Q: How does a small helical binder fit a site that mixes greasy side chains with charged arginines? The target is a DUF732 domain-containing protein from Mycobacteriaceae.

Target sequence: MTFLRRLTVVAVAAGLAVSAGTATAHAQDDDARFADQVAALQIPVGDVDLPALGHGICDMLTTGLAGSVNPVPVVRGVINRLSTSGMSRGEAAGLMRAAVAVYCPQHSRFMGR

Starting minibinder: SAEDARRVQAIIDRLEEMLRELRPPPEARRIGESAIRSLRAEPDDEVAEVLFGIFAPYLIEAARQ

Structure prediction before any mutation:
């Protein structure tokens, strides 16, 4: 009766210890780097969820570039979408460069095979 | 504007120089040529600058393999 409950608790506790550490610290370092670059560019992002924005830009580029033989329309499309939210095209371009540098430097079309 | 056109042409010239010098594999070269054609057909300096920042490292890496 009591032994079965204690064995279950021990197995769950051991599993949780494995998930900690490097992945969480790495993600926080990337988020801090992106925030620093956005601040240095003085882009008027307000109180937006900045890591979500950076990852969203990377996801749009990764998805579009994976399905395309011409990267220009993909880049133009992302700049245009960001510009409809009130930032200038130059600010959108700067934001895209920062997001790629921080969140998807290894997700080039060639590397993403 | 004339300034914007000069910026786009400078980027196109650099991409063409990279294709000549690096001689990337056929797939990467075709992608670079398609990008240059699109920039010539519809010039846009913001697009060209983002493209160059993303695509130049890709061409370098492709040429090393």
């Amino acid at each position: 009766m009591t032994f079965l409950r204690r064995l279950t608790v021990v197995a769950v506790a051991a599993g949780l210890a494995v998930s900690a550490g490097t992945a969480t610290a790495h993600a926080q370092d990337d988020d801090a780097r992106f925030a620093d670059q956005v601040a240095a560019l003085q882009i008027p992002v307000g109180d937006v969820d900045l890591p979500a924005l950076g990852h969203g830009i990377c996801d749009m580029l990764t998805t579009g570039l994976a399905g395309s033989v011409n990267p220009v329309p993909v880049v133009r499309g992302v700049i245009n979408r960001l510009s409809t939210s009130g930032m200038s095209r130059g600010e959108a371009a700067g934001l895209m460069r920062a997001a790629v540098a921080v969140y998807c430097p290894q997700h080039s079309r060639f590397m993403g095979r | 504007s004339a300034e914007d056109a000069r910026r786009v042409q400078a980027i196109i010239d650099r991409l063409e120089e990279m294709l000549r010098e690096l001689r990337p594999p056929p797939e990467a070269r075709r992608i670079g040529e398609s990008a240059i054609r699109s920039l010539r057909a519809e010039p846009d300096d913001e697009v060209a600058e983002v493209l160059f920042g993303i695509f130049a490292p890709y061409l370098i890496e492709a040429a090393r393999q």

A: It must cover nonpolar surface while leaving charges access to water or a partner. Every structure and effect described here is computed by a prediction model, with no binding measurements behind it. Each step is compared with the parent, the best design so far.

Q: What about binder glutamate 42 to aspartate with leucine 51 to lysine?

A: Loop residue Glu42 forms a salt bridge with target Arg76, and Leu51, in helix 3, touches target Pro71 and Val72. Predicted binding is greatly reduced, with no reliable placement of the binder. A shortened acid or a charge against nonpolar surface could be responsible.

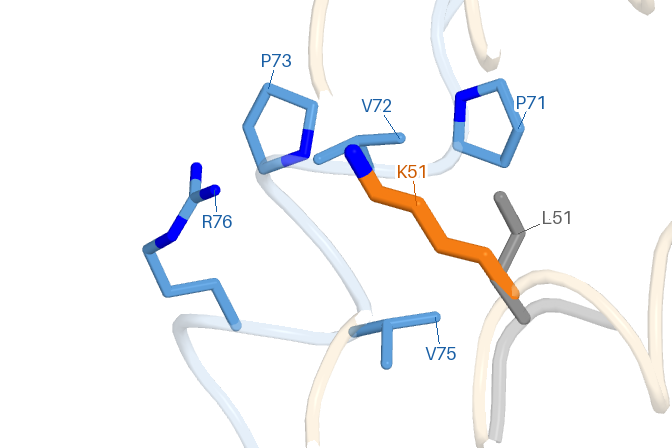
Leucine 51 to lysine, overlaid on the parent's pose near target Pro71 and Val72, with the old side chain gray, the new orange and target residues blue. These views use one predicted model apiece and draw its polar contacts as dashes; the text goes by what most predictions agree on, which may be fewer bonds.

Q: And valine 50 to isoleucine?

A: Val50, in helix 3, sits against target Val75, Ile79, Ala93 and Met96. The replacement is predicted to weaken binding. Ile50 trades target Ile79 for Arg97, suggesting that the extra carbon fits this patch less well.

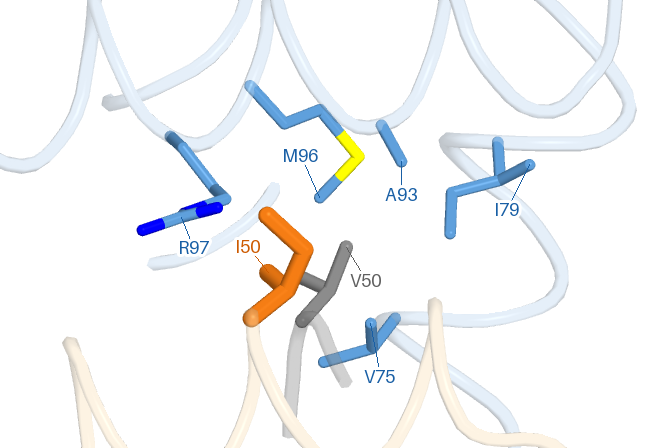
Valine 50 to isoleucine among target Val75, Ile79, Ala93, Met96 and Arg97.

Q: Isoleucine 31 to valine with alanine 35 to glycine?

A: Both lie in helix 2 against target Pro71, and Ile31 also reaches target Arg109. The pair is predicted to destabilize the complex severely. No dependable arrangement emerges, perhaps because both lose nonpolar surface and glycine loosens helices.

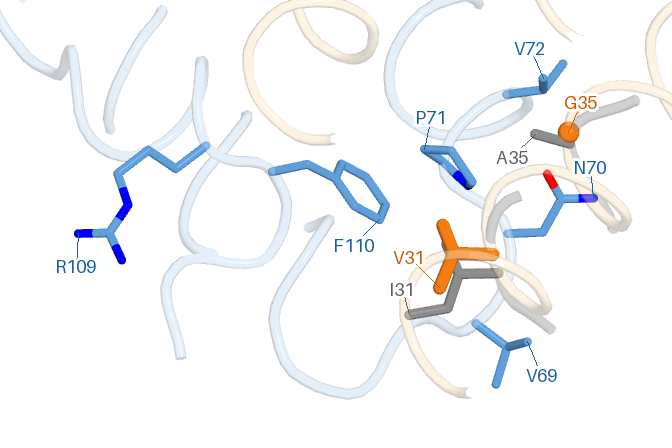
Isoleucine 31 to valine and alanine 35 to glycine near target Pro71 and Arg109.

Q: Valine 47 to phenylalanine with alanine 62 to isoleucine?

A: In helix 3, Val47 touches target Val75 and Arg76, and Ala62 touches target Phe110. Predicted binding is sharply reduced, and the binder's position becomes uncertain. Either larger side chain may crowd the interface.

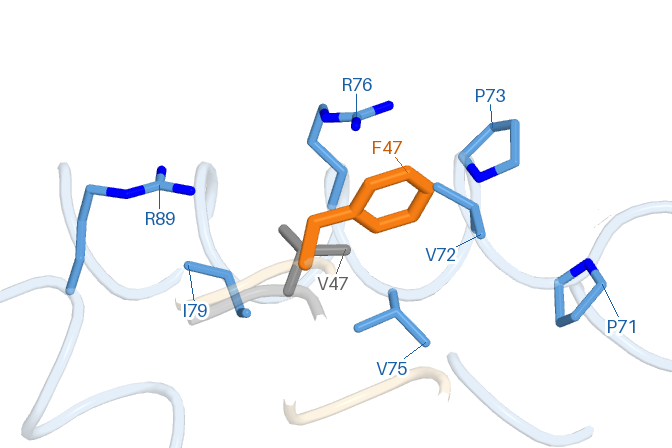
Valine 47 to phenylalanine, overlaid on the parent's pose near target Val75 and Arg76.

Q: What of serine 34 to tryptophan with aspartate 44 to tyrosine?

A: Ser34, in helix 2, hydrogen-bonds with target Asn70, while loop residue Asp44 pairs with target Arg89. This step is predicted to weaken binding greatly, leaving no trustworthy geometry. Bulky rings probably substitute poorly for one or both small polar groups.

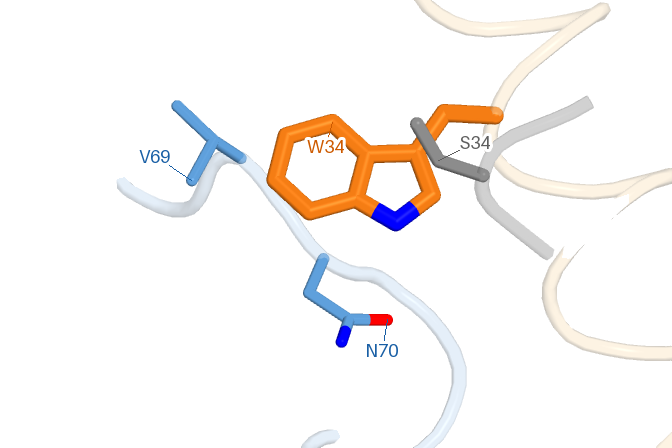
Serine 34 to tryptophan beside target Val69 and Asn70.

Q: Isoleucine 54 to aspartate with alanine 62 to lysine?

A: These helix 3 residues rest on target Val100 and Phe110, respectively. Predicted binding is reduced. The binder shifts, Asp54 only grazes the target, and Lys62 finds no lasting partner, so lost nonpolar packing is a plausible cause.

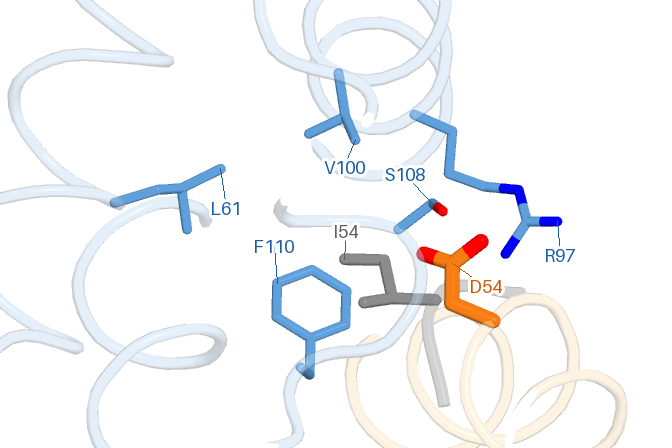
Isoleucine 54 to aspartate near target Arg97, Val100 and Phe110.

Q: Valine 47 to histidine with alanine 62 to glutamine?

A: Val47 again starts against target Val75 and Arg76, and Ala62 against Phe110. Predicted binding is essentially unchanged, so the parent stays. In a shifted pose, His47 hydrogen-bonds to target Asn80 and Arg89, while Gln62 makes no steady contact. Gains and losses may cancel.

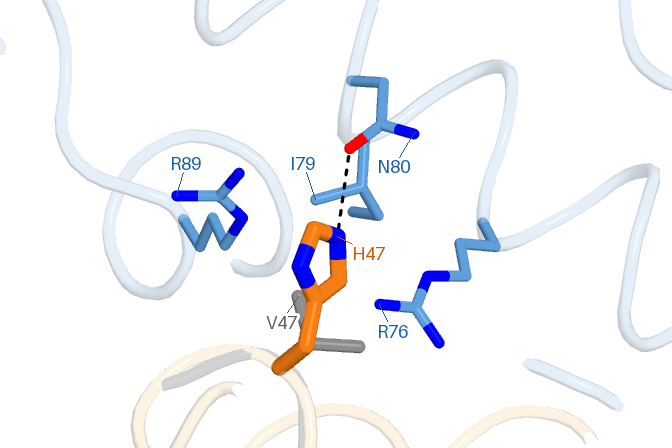
Valine 47 to histidine near target Asn80 and Arg89, with the parent overlaid on the new pose.

Q: How about leucine 51 to serine?

A: Leu51 lies against target Pro71 and Val72. The replacement is predicted to stabilize the complex and is carried forward. Ser51 keeps only Val72, and the binder shifts, giving up some packing while Glu46 gains target Gly90 and Ala93 and Ile54 gains target His107. A smaller side chain may let the helix settle differently.

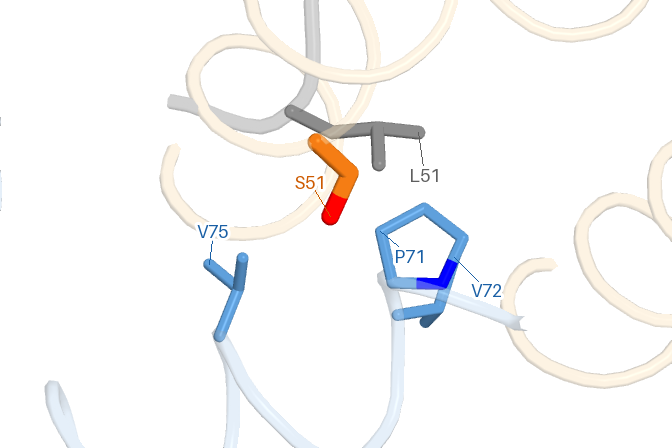
Leucine 51 to serine beside target Pro71, Val72 and Val75.

Q: Glutamate 46 to methionine with valine 47 to phenylalanine?

A: Glu46, in helix 3, touches target Arg89, Gly90 and Ala93, and Val47 touches target Arg76. Predicted binding is greatly reduced. The binder sits differently, with Met46 reaching target Arg97 and Phe47 on target Ile79 and Arg89. Lost charge or added bulk could be displacing it.

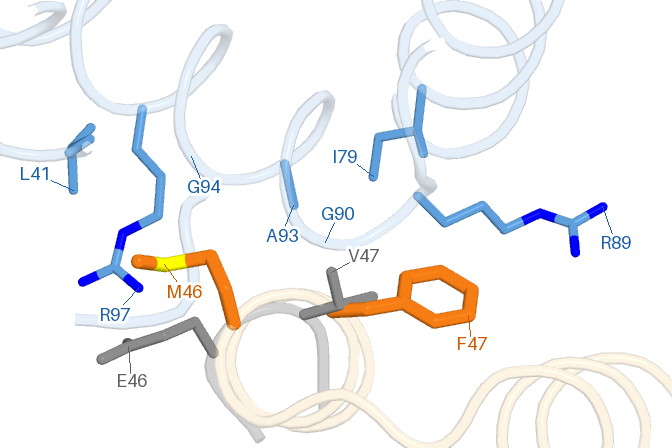
Glutamate 46 to methionine and valine 47 to phenylalanine near target Ile79, Arg89 and Arg97, with the parent overlaid on the new pose.

Q: Arginine 6 to glutamate with aspartate 45 to leucine?

A: Neither Arg6, in helix 1, nor Asp45, in helix 3, consistently touches the target. Together the replacements are predicted to strengthen binding, and both join the parent. The new residues also lack steady partners, so contacts do not explain the gain.

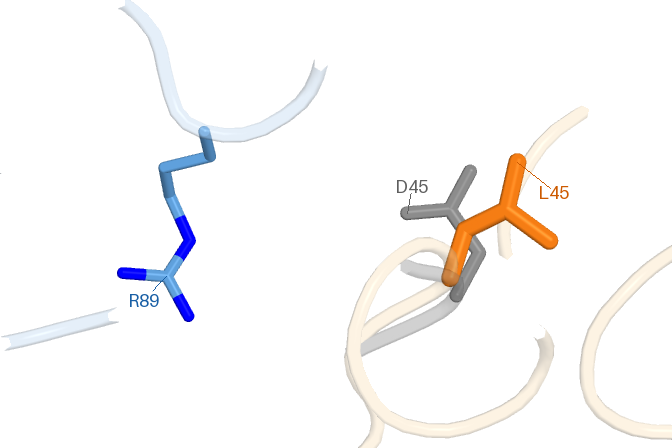
Aspartate 45 to leucine, shown with target Arg89.

Q: And glutamate 27 to histidine with serine 51 to methionine?

A: Glu27, in helix 2, now just brushes target Ser68, and Ser51 touches target Val72. The pair is predicted to destabilize the complex. His27 has no regular partner, Met51 meets target Pro71, and binder Glu46 loses target Gly90. Restored bulk at 51 may partly undo the earlier shift.

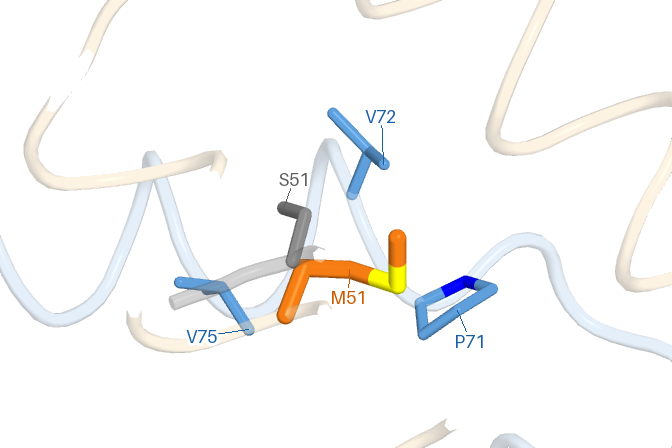
Serine 51 to methionine beside target Pro71, Val72 and Val75.

Q: Glutamate 46 to aspartate with valine 50 to serine?

A: Glu46 spans target Arg89, Gly90 and Ala93, and Val50 covers target Val75 and Ala93. Predicted binding is much reduced. Asp46 retains only Ala93 and Ser50 merely skims the surface, suggesting too little reach or nonpolar cover.

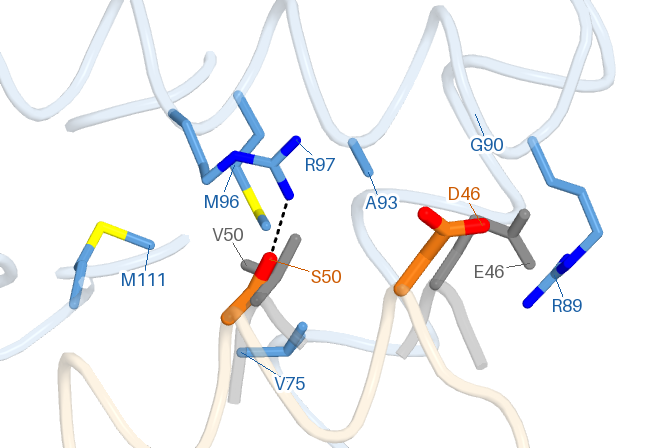
Glutamate 46 to aspartate and valine 50 to serine near target Val75, Arg89 and Ala93.

Q: Phenylalanine 55 to leucine with tyrosine 58 to phenylalanine?

A: In helix 3, Phe55 rests on target Pro71, while Tyr58 hardly reaches target Ser68. Predicted binding is improved, and both replacements are kept. Leu55 holds Pro71, Phe58 meets target Leu65, and binder Ile31 and Ala35 gain target Asn70. Losing the hydroxyl may suit the ring to a nonpolar neighbor, though either replacement could contribute.

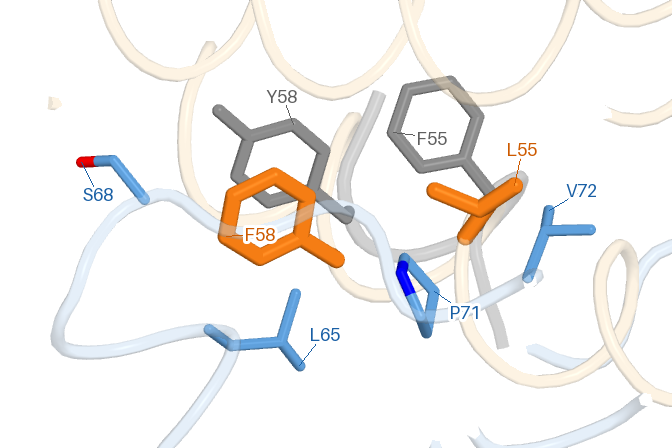
Phenylalanine 55 to leucine and tyrosine 58 to phenylalanine near target Leu65, Ser68 and Pro71.

Q: What about valine 47 to arginine?

A: Val47 leans on target Arg76. This replacement is predicted to destabilize the complex severely, and no credible placement remains. A long cation between target Arg76 and Arg89 probably brings repulsion and crowding.

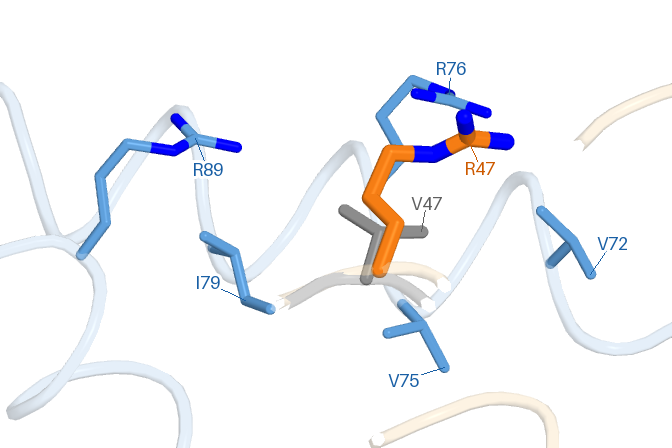
Valine 47 to arginine, overlaid on the parent's pose near target Arg76 and Arg89.

Q: Glutamate 27 to leucine with glutamate 42 to phenylalanine?

A: Glu27 grazes target Ser68, while Glu42 holds target Arg76 through packing, a salt bridge and a backbone hydrogen bond. The step is predicted to weaken binding greatly. Leu27 has no steady contact, Phe42 keeps only the backbone bond, and helix 2 loses some contact with target Asn70. The missing salt bridge is a likely contributor.

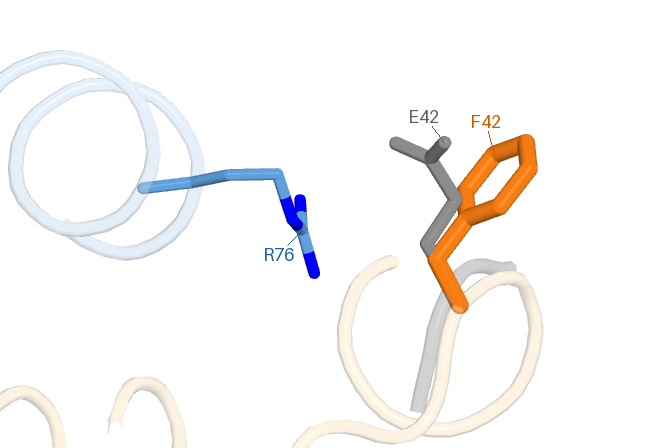
Glutamate 42 to phenylalanine beside target Arg76.

Q: Arginine 14 to histidine with isoleucine 54 to leucine?

A: Arg14, in helix 1, has no lasting target contact, and Ile54 now touches target Leu61 and Pro71. Predicted binding is reduced. His14 stays unengaged, while Leu54 moves to target His107, hinting that side-chain shape matters here.

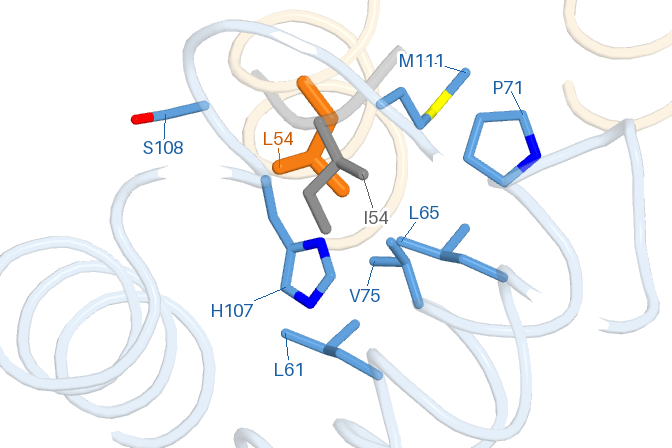
Isoleucine 54 to leucine among target Leu61, Pro71 and His107.

Q: Which design is best overall?

A: The one combining leucine 51 to serine, arginine 6 to glutamate, aspartate 45 to leucine, phenylalanine 55 to leucine and tyrosine 58 to phenylalanine. Its predicted binding is greatly improved over the start, and its interface is modelled with confidence.

Its sequence: SAEDAERVQAIIDRLEEMLRELRPPPEARRIGESAIRSLRAEPDLEVAEVSFGILAPFLIEAARQ

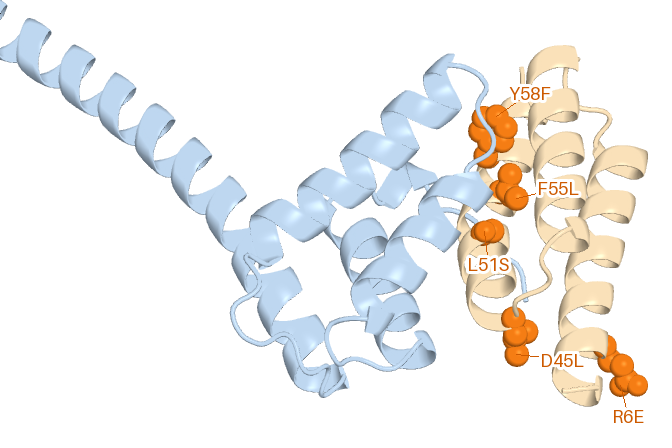
The final complex, with the target pale blue, the binder pale orange and side chains that differ from the start as orange spheres.

Q: So what does this target want from a binder?

A: The predictions favor acids facing its arginines: binder Glu42, Asp44 and Glu49 pair with target Arg76, Arg89 and Arg97, respectively. They favor closely fitted nonpolar residues along helix 3, with Val50 on target Val75, Ala93 and Met96, Ile54 and Leu55 on target Pro71, and Phe58 on target Leu65. In helix 2, Ile31 and Ala35 pack against target Asn70, while the small, polar Ser34 and Ser38 hydrogen-bond to it.

Single replacements give the clearest predicted preferences: serine over leucine at binder position 51, valine over isoleucine at 50, and no arginine at 47. Paired replacements argue more tentatively against phenylalanine at 47, polar residues at 50 or 54, and shortening or removing the glutamates at 42 and 46.